Target, a DUF2007 domain-containing protein from Flavobacteriales: MSQFVTLHKFYNPVEAEMFKGRLISENIHAIILDQNTNYTIGTTFVDGLRLQIKEEDYKKAKEILENYLDNEE

Starting design, a 122-residue nanobody: QVQLVESGGGSVQPGGSLRLSCVVSGYTSRLPAAGWFRQVPGKGLEWVSGIFVSDGYTYYADSVKGRFTISQDNAKNTVYLQMNSLKPEDTAMYYCAALIRPRGSTSATAYWGKGTQVTVSS

Folding the sequences together gives this model.
């Protein structure tokens, strides 16, 4: 049975949802956990939004994340 | 000041096409991703399509897949949404959104345009 692990923490719900959508489009089962409550739009979350993926997808999801974060400076 | 300006909306008959444009300006950081959202009065905001700038990956909501195409022109800082085979249920205010990330940060801020109206009716 696969366990969910945290791939990354986002502090903007739009960014979190867009990246989750990218993973789902690539057939990676992804969910977002909120440590405090289910905050909605327009707020900055203190502890961040935890993007969870299945352990077996971690390497693929991590590569996608690193490419997304590794924009030319 | 970051600004997003949408254009290209209008009225068309079912089966018609429109091309939306979103010009993104006023940023000095990176723009890792952009997308289109839409809203019908009295309903929530619905995600339509997104593009990841770093690798050009595009993805779509099931309701528009095969009919809409998102693209970008980095030289013009512009994101496009080509909408074909339009249906009455595509009628909505369409908003462009861009994620802007400061250098060295793992966090982005979302910026929104003011929207452009698309109306599909007989």

The site on the target consisted of a helical stretch from V14 to E26, helical residues N67 to L69, and neighboring loop residues such as N12, D70 and N71. The binder's CDR2 lay against the target around R22, while its CDR3 reached across V14, E15 and M18 to Y68 and L69, and its CDR1 met the target near Y68 and N71. Residues are numbered sequentially along each chain, not by an antibody scheme. All structures and effects on binding were computed, not measured.

In the Y59→L mutant, the binder's predicted hold on the target was weaker than in the starting design. The CDR2 tyrosine had formed a hydrogen bond to the backbone of target M18 and rested against G21, R22 and S25. Leucine still reached G21 and R22, but lost the hydrogen bond and the contact with S25. A shorter side chain with no hydroxyl probably could not span this part of the helix, and the tyrosine was kept.

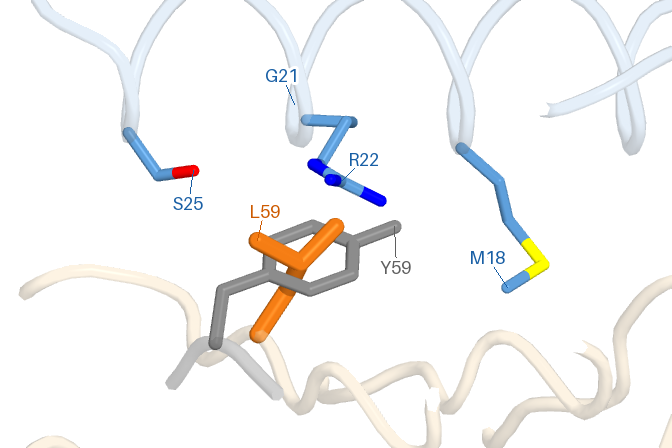
Y59→L beside target M18, G21, R22 and S25, with the old side chain in gray, the new one in orange and target residues in blue. The close-ups each come from a single predicted structure, whose polar contacts are dashed; the text counts only contacts that most of the models share.

S107→G had no effect on predicted binding. This CDR3 serine only grazed target Y11 and E15, and glycine remained marginally in touch with E15. The small side chain apparently contributed little, and the starting design remained the best design so far.

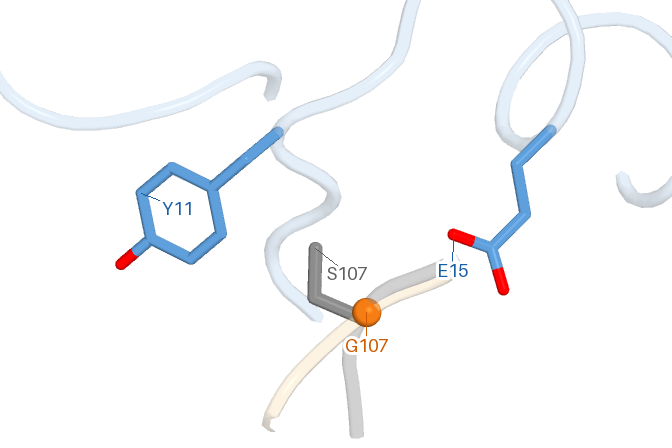
S107→G with target Y11 and E15.

Binding after P32→V was predicted to be stronger. Both the old proline and the new valine in CDR1 lay against target Y68, so the contacts alone did not explain the gain. The branched hydrocarbon of valine may have fitted the aromatic ring better, or removing proline may have let the loop settle differently. This mutant became the best design so far.

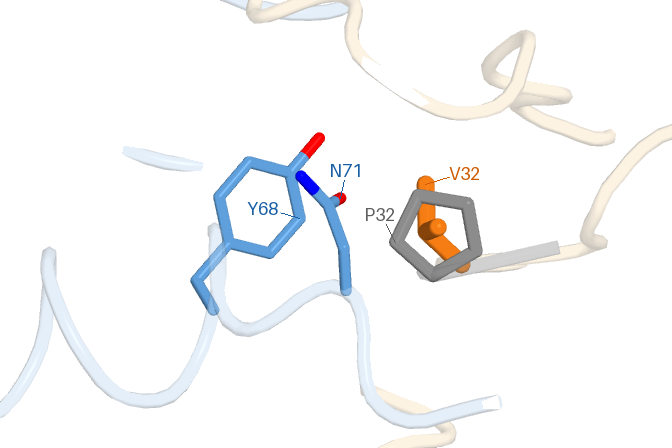
P32→V with target Y68 and N71.

Predicted affinity with S54→L did not depart from that of the best design so far. In the V32 design, this CDR2 serine formed a hydrogen bond with target N67. Leucine gave up that bond and leaned on D70 instead. Either the two contacts were of similar value or neither mattered much, and the change was not kept.

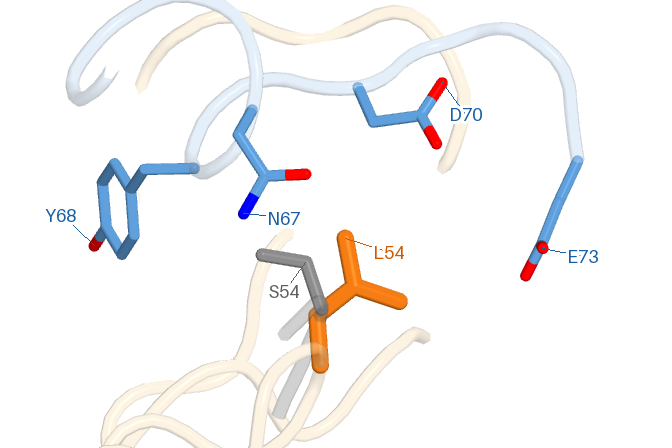
S54→L with target N67, Y68, D70 and E73.

L99→P was judged far worse for predicted binding. The CDR3 leucine had covered target V14, E15 and M18, a patch whose valine and methionine suit a nonpolar partner. Proline kept E15 and M18 but lost V14, the binder shifted on the target, and the backbone hydrogen bond from binder A108 to E15 disappeared. Proline is shorter than leucine and restricts the backbone, so it may have disturbed the loop as well as the local fit. Leucine was retained.

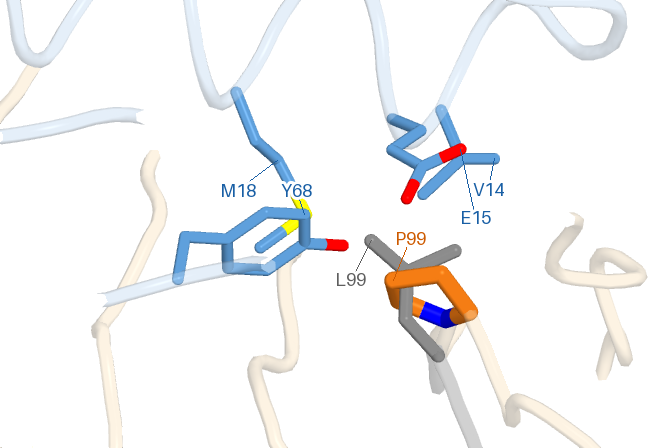
L99→P with target V14, E15, M18 and Y68, the old binder laid onto the new pose.

The modeled complex suggested that S105→Y left binding unchanged. The CDR3 serine had barely reached target N71, and tyrosine made no consistent contact at all. The large ring seemingly found no surface to cover, and it was not carried forward.

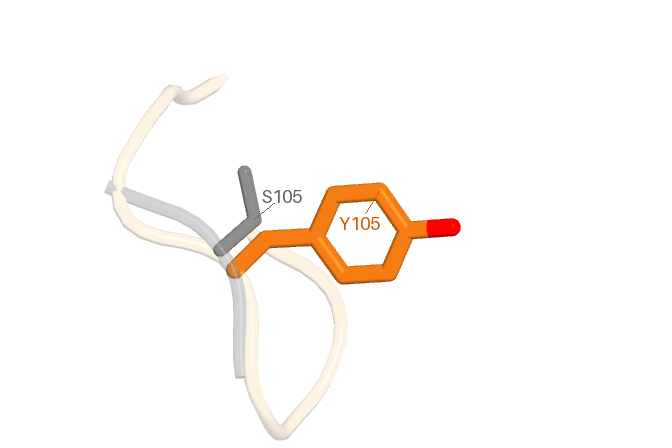
S105→Y, with no target residue close enough to be drawn.

In the D55→E mutant, the binder was expected to hold the target less firmly. Like the CDR2 aspartate, glutamate formed a salt bridge with target R22 and a hydrogen bond with N67. However, neighboring binder S54 lost its own bond to N67. That loss was an incomplete explanation, since S54→L had given up the same bond without penalty. The extra methylene group may have made the same pairings less comfortable, and aspartate stayed.

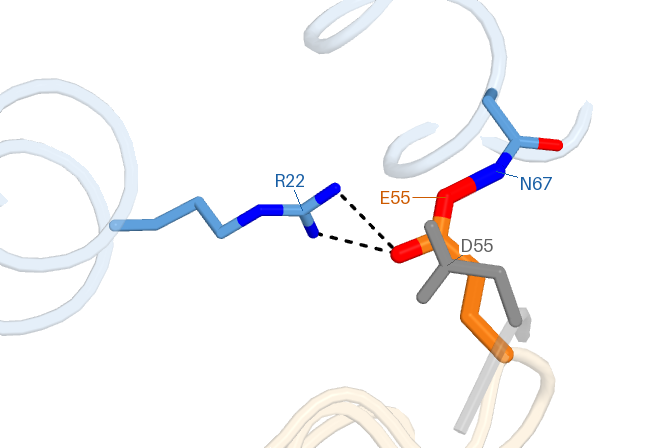
D55→E with target R22 and N67.

S54→R + T109→N improved predicted binding. Arginine preserved the hydrogen bond to target N67 and extended to D70, lying against it and forming a salt bridge with its acidic side chain. In CDR3, asparagine only brushed target N12, as threonine had. The new charge pair was the visible difference, but the changes came together and this mutant could not assign the gain to either. Both were carried forward with V32 as the best design so far.

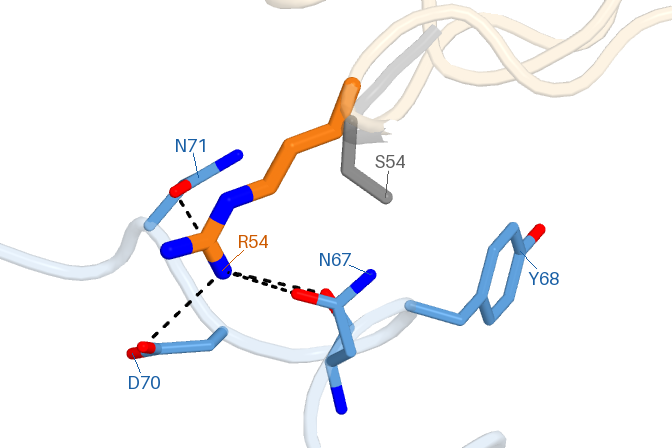
S54→R with target N67, Y68, D70 and N71.

Predicted binding after S105→Y, now made in this new background, was the same as without it. Neither serine nor tyrosine kept in contact with the target. The agreement with the earlier mutant suggested that this position lay outside the working interface, and serine was again left in place.

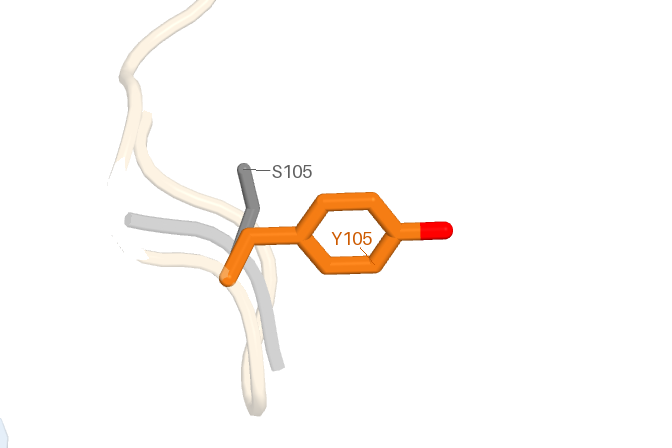
S105→Y in the new background, with no target residue near enough to be drawn.

With F52→W, predicted affinity fell far below that of the best design so far. The CDR2 phenylalanine had nestled among target F19, R22 and Y68. Tryptophan touched all of these and also I64, but binder R54 lost its hydrogen bond to N67 and its close fit against D70, and binder Y59 came away from S25. The larger ring probably crowded a space already well filled and displaced its neighbors. Reaching more of the target did not make a better fit, and phenylalanine was kept.

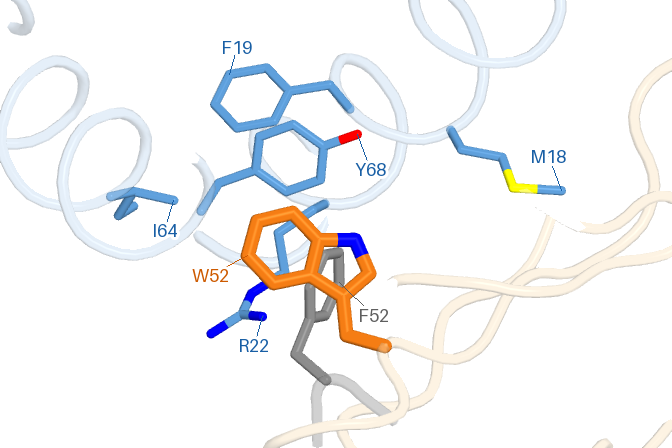
F52→W with target M18, F19, R22, I64 and Y68.

L99→F + A108→G came out far worse in the prediction. Phenylalanine touched only target E15, giving up the leucine's contacts with V14 and M18. Alanine had rested on E15 and bonded to it through the backbone, whereas glycine had no lasting contact. A ring too bulky for the patch, a more flexible CDR3, or both could have been responsible. Neither change was adopted.

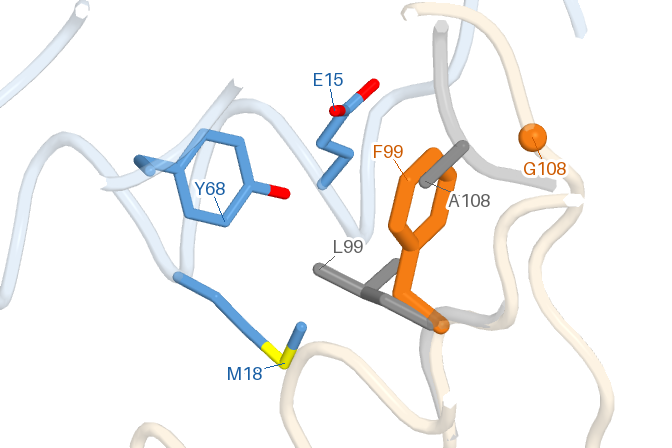
L99→F + A108→G with target E15, M18 and Y68, the old binder laid onto the new pose.

The model indicated that A34→F + R101→Q loosened binding. Position 34 in CDR1 scarcely touched target M18 with either side chain. In CDR3, glutamine stayed against L69 but exchanged the arginine's hydrogen bond to the Y68 backbone for one to the D70 backbone. Binder R30 gained a salt bridge with D70, while V32 left Y68 for L69 and binder D55 lost its salt bridge with R22. The new contacts apparently did not repay the old, although the cost could not be traced to one change. The pair was set aside.

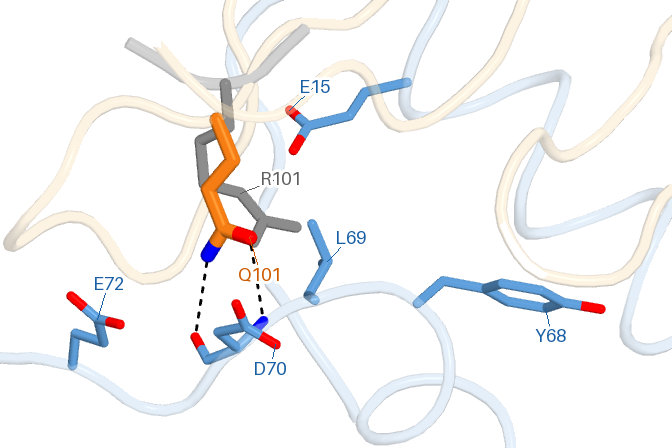
R101→Q with target E15, Y68, L69, D70 and E72.

In the R54→G mutant, the binder's computed hold on the target was unchanged. Glycine made no stable contact, so both the hydrogen bond to target N67 and the salt bridge to D70 vanished at no evident cost. Exposed charge pairs compete with water and often add little. This cast doubt on the salt bridge as the source of the gain from S54→R + T109→N and left a role for N109 possible, though its slight contact offered no explanation. The best design so far kept R54.

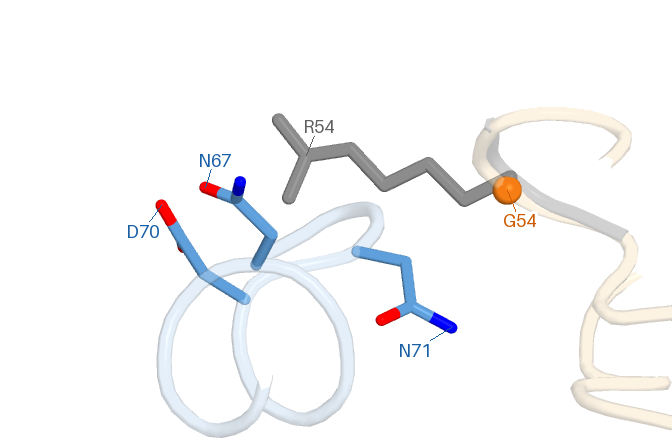
R54→G with target N67, D70 and N71.

T106→W made no difference to predicted binding. Despite its size, tryptophan at this CDR3 position only skimmed target L69, just as threonine had. Binder R54 lost its hydrogen bond to N67, which again appeared dispensable. The change was not kept.

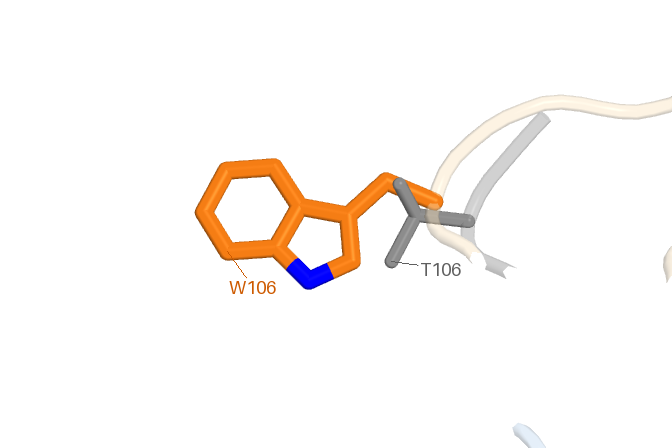
T106→W, with no target residue close enough to be drawn.

Binding after R54→K + A108→Q was expected to be weaker. Lysine formed hydrogen bonds with target N67 but lost the contact with D70. Glutamine still lay against E15 and bonded to it, though no longer through the binder's backbone. Elsewhere, binder V32 parted from Y68, D55 lost its salt bridge with R22, and Y57 lost contact with E26. Since position 54 had tolerated even glycine, the larger residue at 108 was the likelier cause, but it was not tested alone. Neither change was retained.

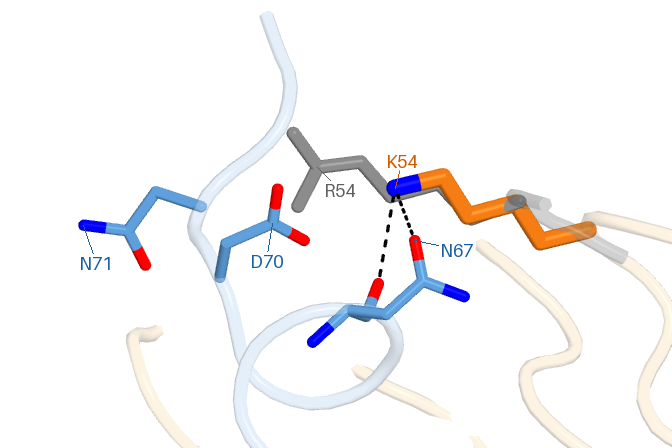
R54→K with target N67, D70 and N71.

Predicted affinity with L99→Q + S107→R declined steeply from the best design so far. Glutamine kept contact with target E15 and M18, but left V14 and formed a hydrogen bond with N12, while arginine settled against Y11. The backbone bond from binder A108 moved from E15 to N12, and binder A110 also lost V14. A polar amide was probably a poor substitute for leucine on this patch, in keeping with the other mutants at 99, although the arginine may have shared the blame. Both changes were discarded.

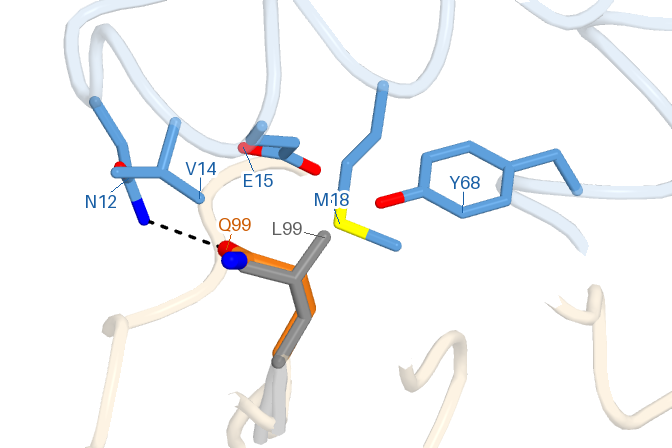
L99→Q with target N12, V14, E15, M18 and Y68.

The best design overall carried P32→V + S54→R + T109→N and was predicted to bind better than the start, with a confidently modeled interface.

Final design: QVQLVESGGGSVQPGGSLRLSCVVSGYTSRLVAAGWFRQVPGKGLEWVSGIFVRDGYTYYADSVKGRFTISQDNAKNTVYLQMNSLKPEDTAMYYCAALIRPRGSTSANAYWGKGTQVTVSS

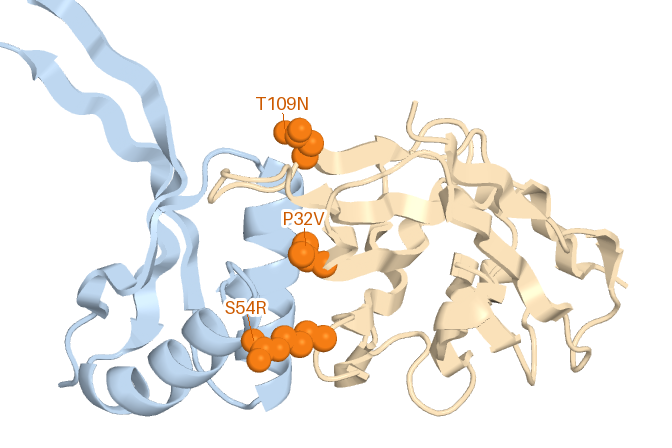
The whole final complex, with the target in pale blue, the binder in pale orange and the side chains that differ from the start as orange spheres.

The predictions favored a binder that covered the target's nonpolar surfaces with side chains of closely matched size. Binder position 52 preferred phenylalanine to tryptophan among target F19, R22 and Y68, and position 32 preferred valine to proline against Y68. Leucine at 99 covered target V14, E15 and M18, with binder A110 and W112 also on V14. Every mutant that replaced this leucine fared far worse, although only proline was tested alone.

Among polar contacts, the predictions favored tyrosine at 59 for the target's M18 backbone and the shorter acid, aspartate, at 55 for R22. Binder Y57, which bonded to target S25, was never varied. A108 against target E15 and R101 at the Y68 backbone also seemed worth keeping, though they were changed only in pairs. R54 and N109 helped together, yet position 54 was tolerant, and single changes at 105, 106 and 107 gained nothing. The changes to avoid were extra bulk at 52, proline and probably aromatic or polar residues at 99, and those that pulled binder D55 from target R22 or V32 from Y68.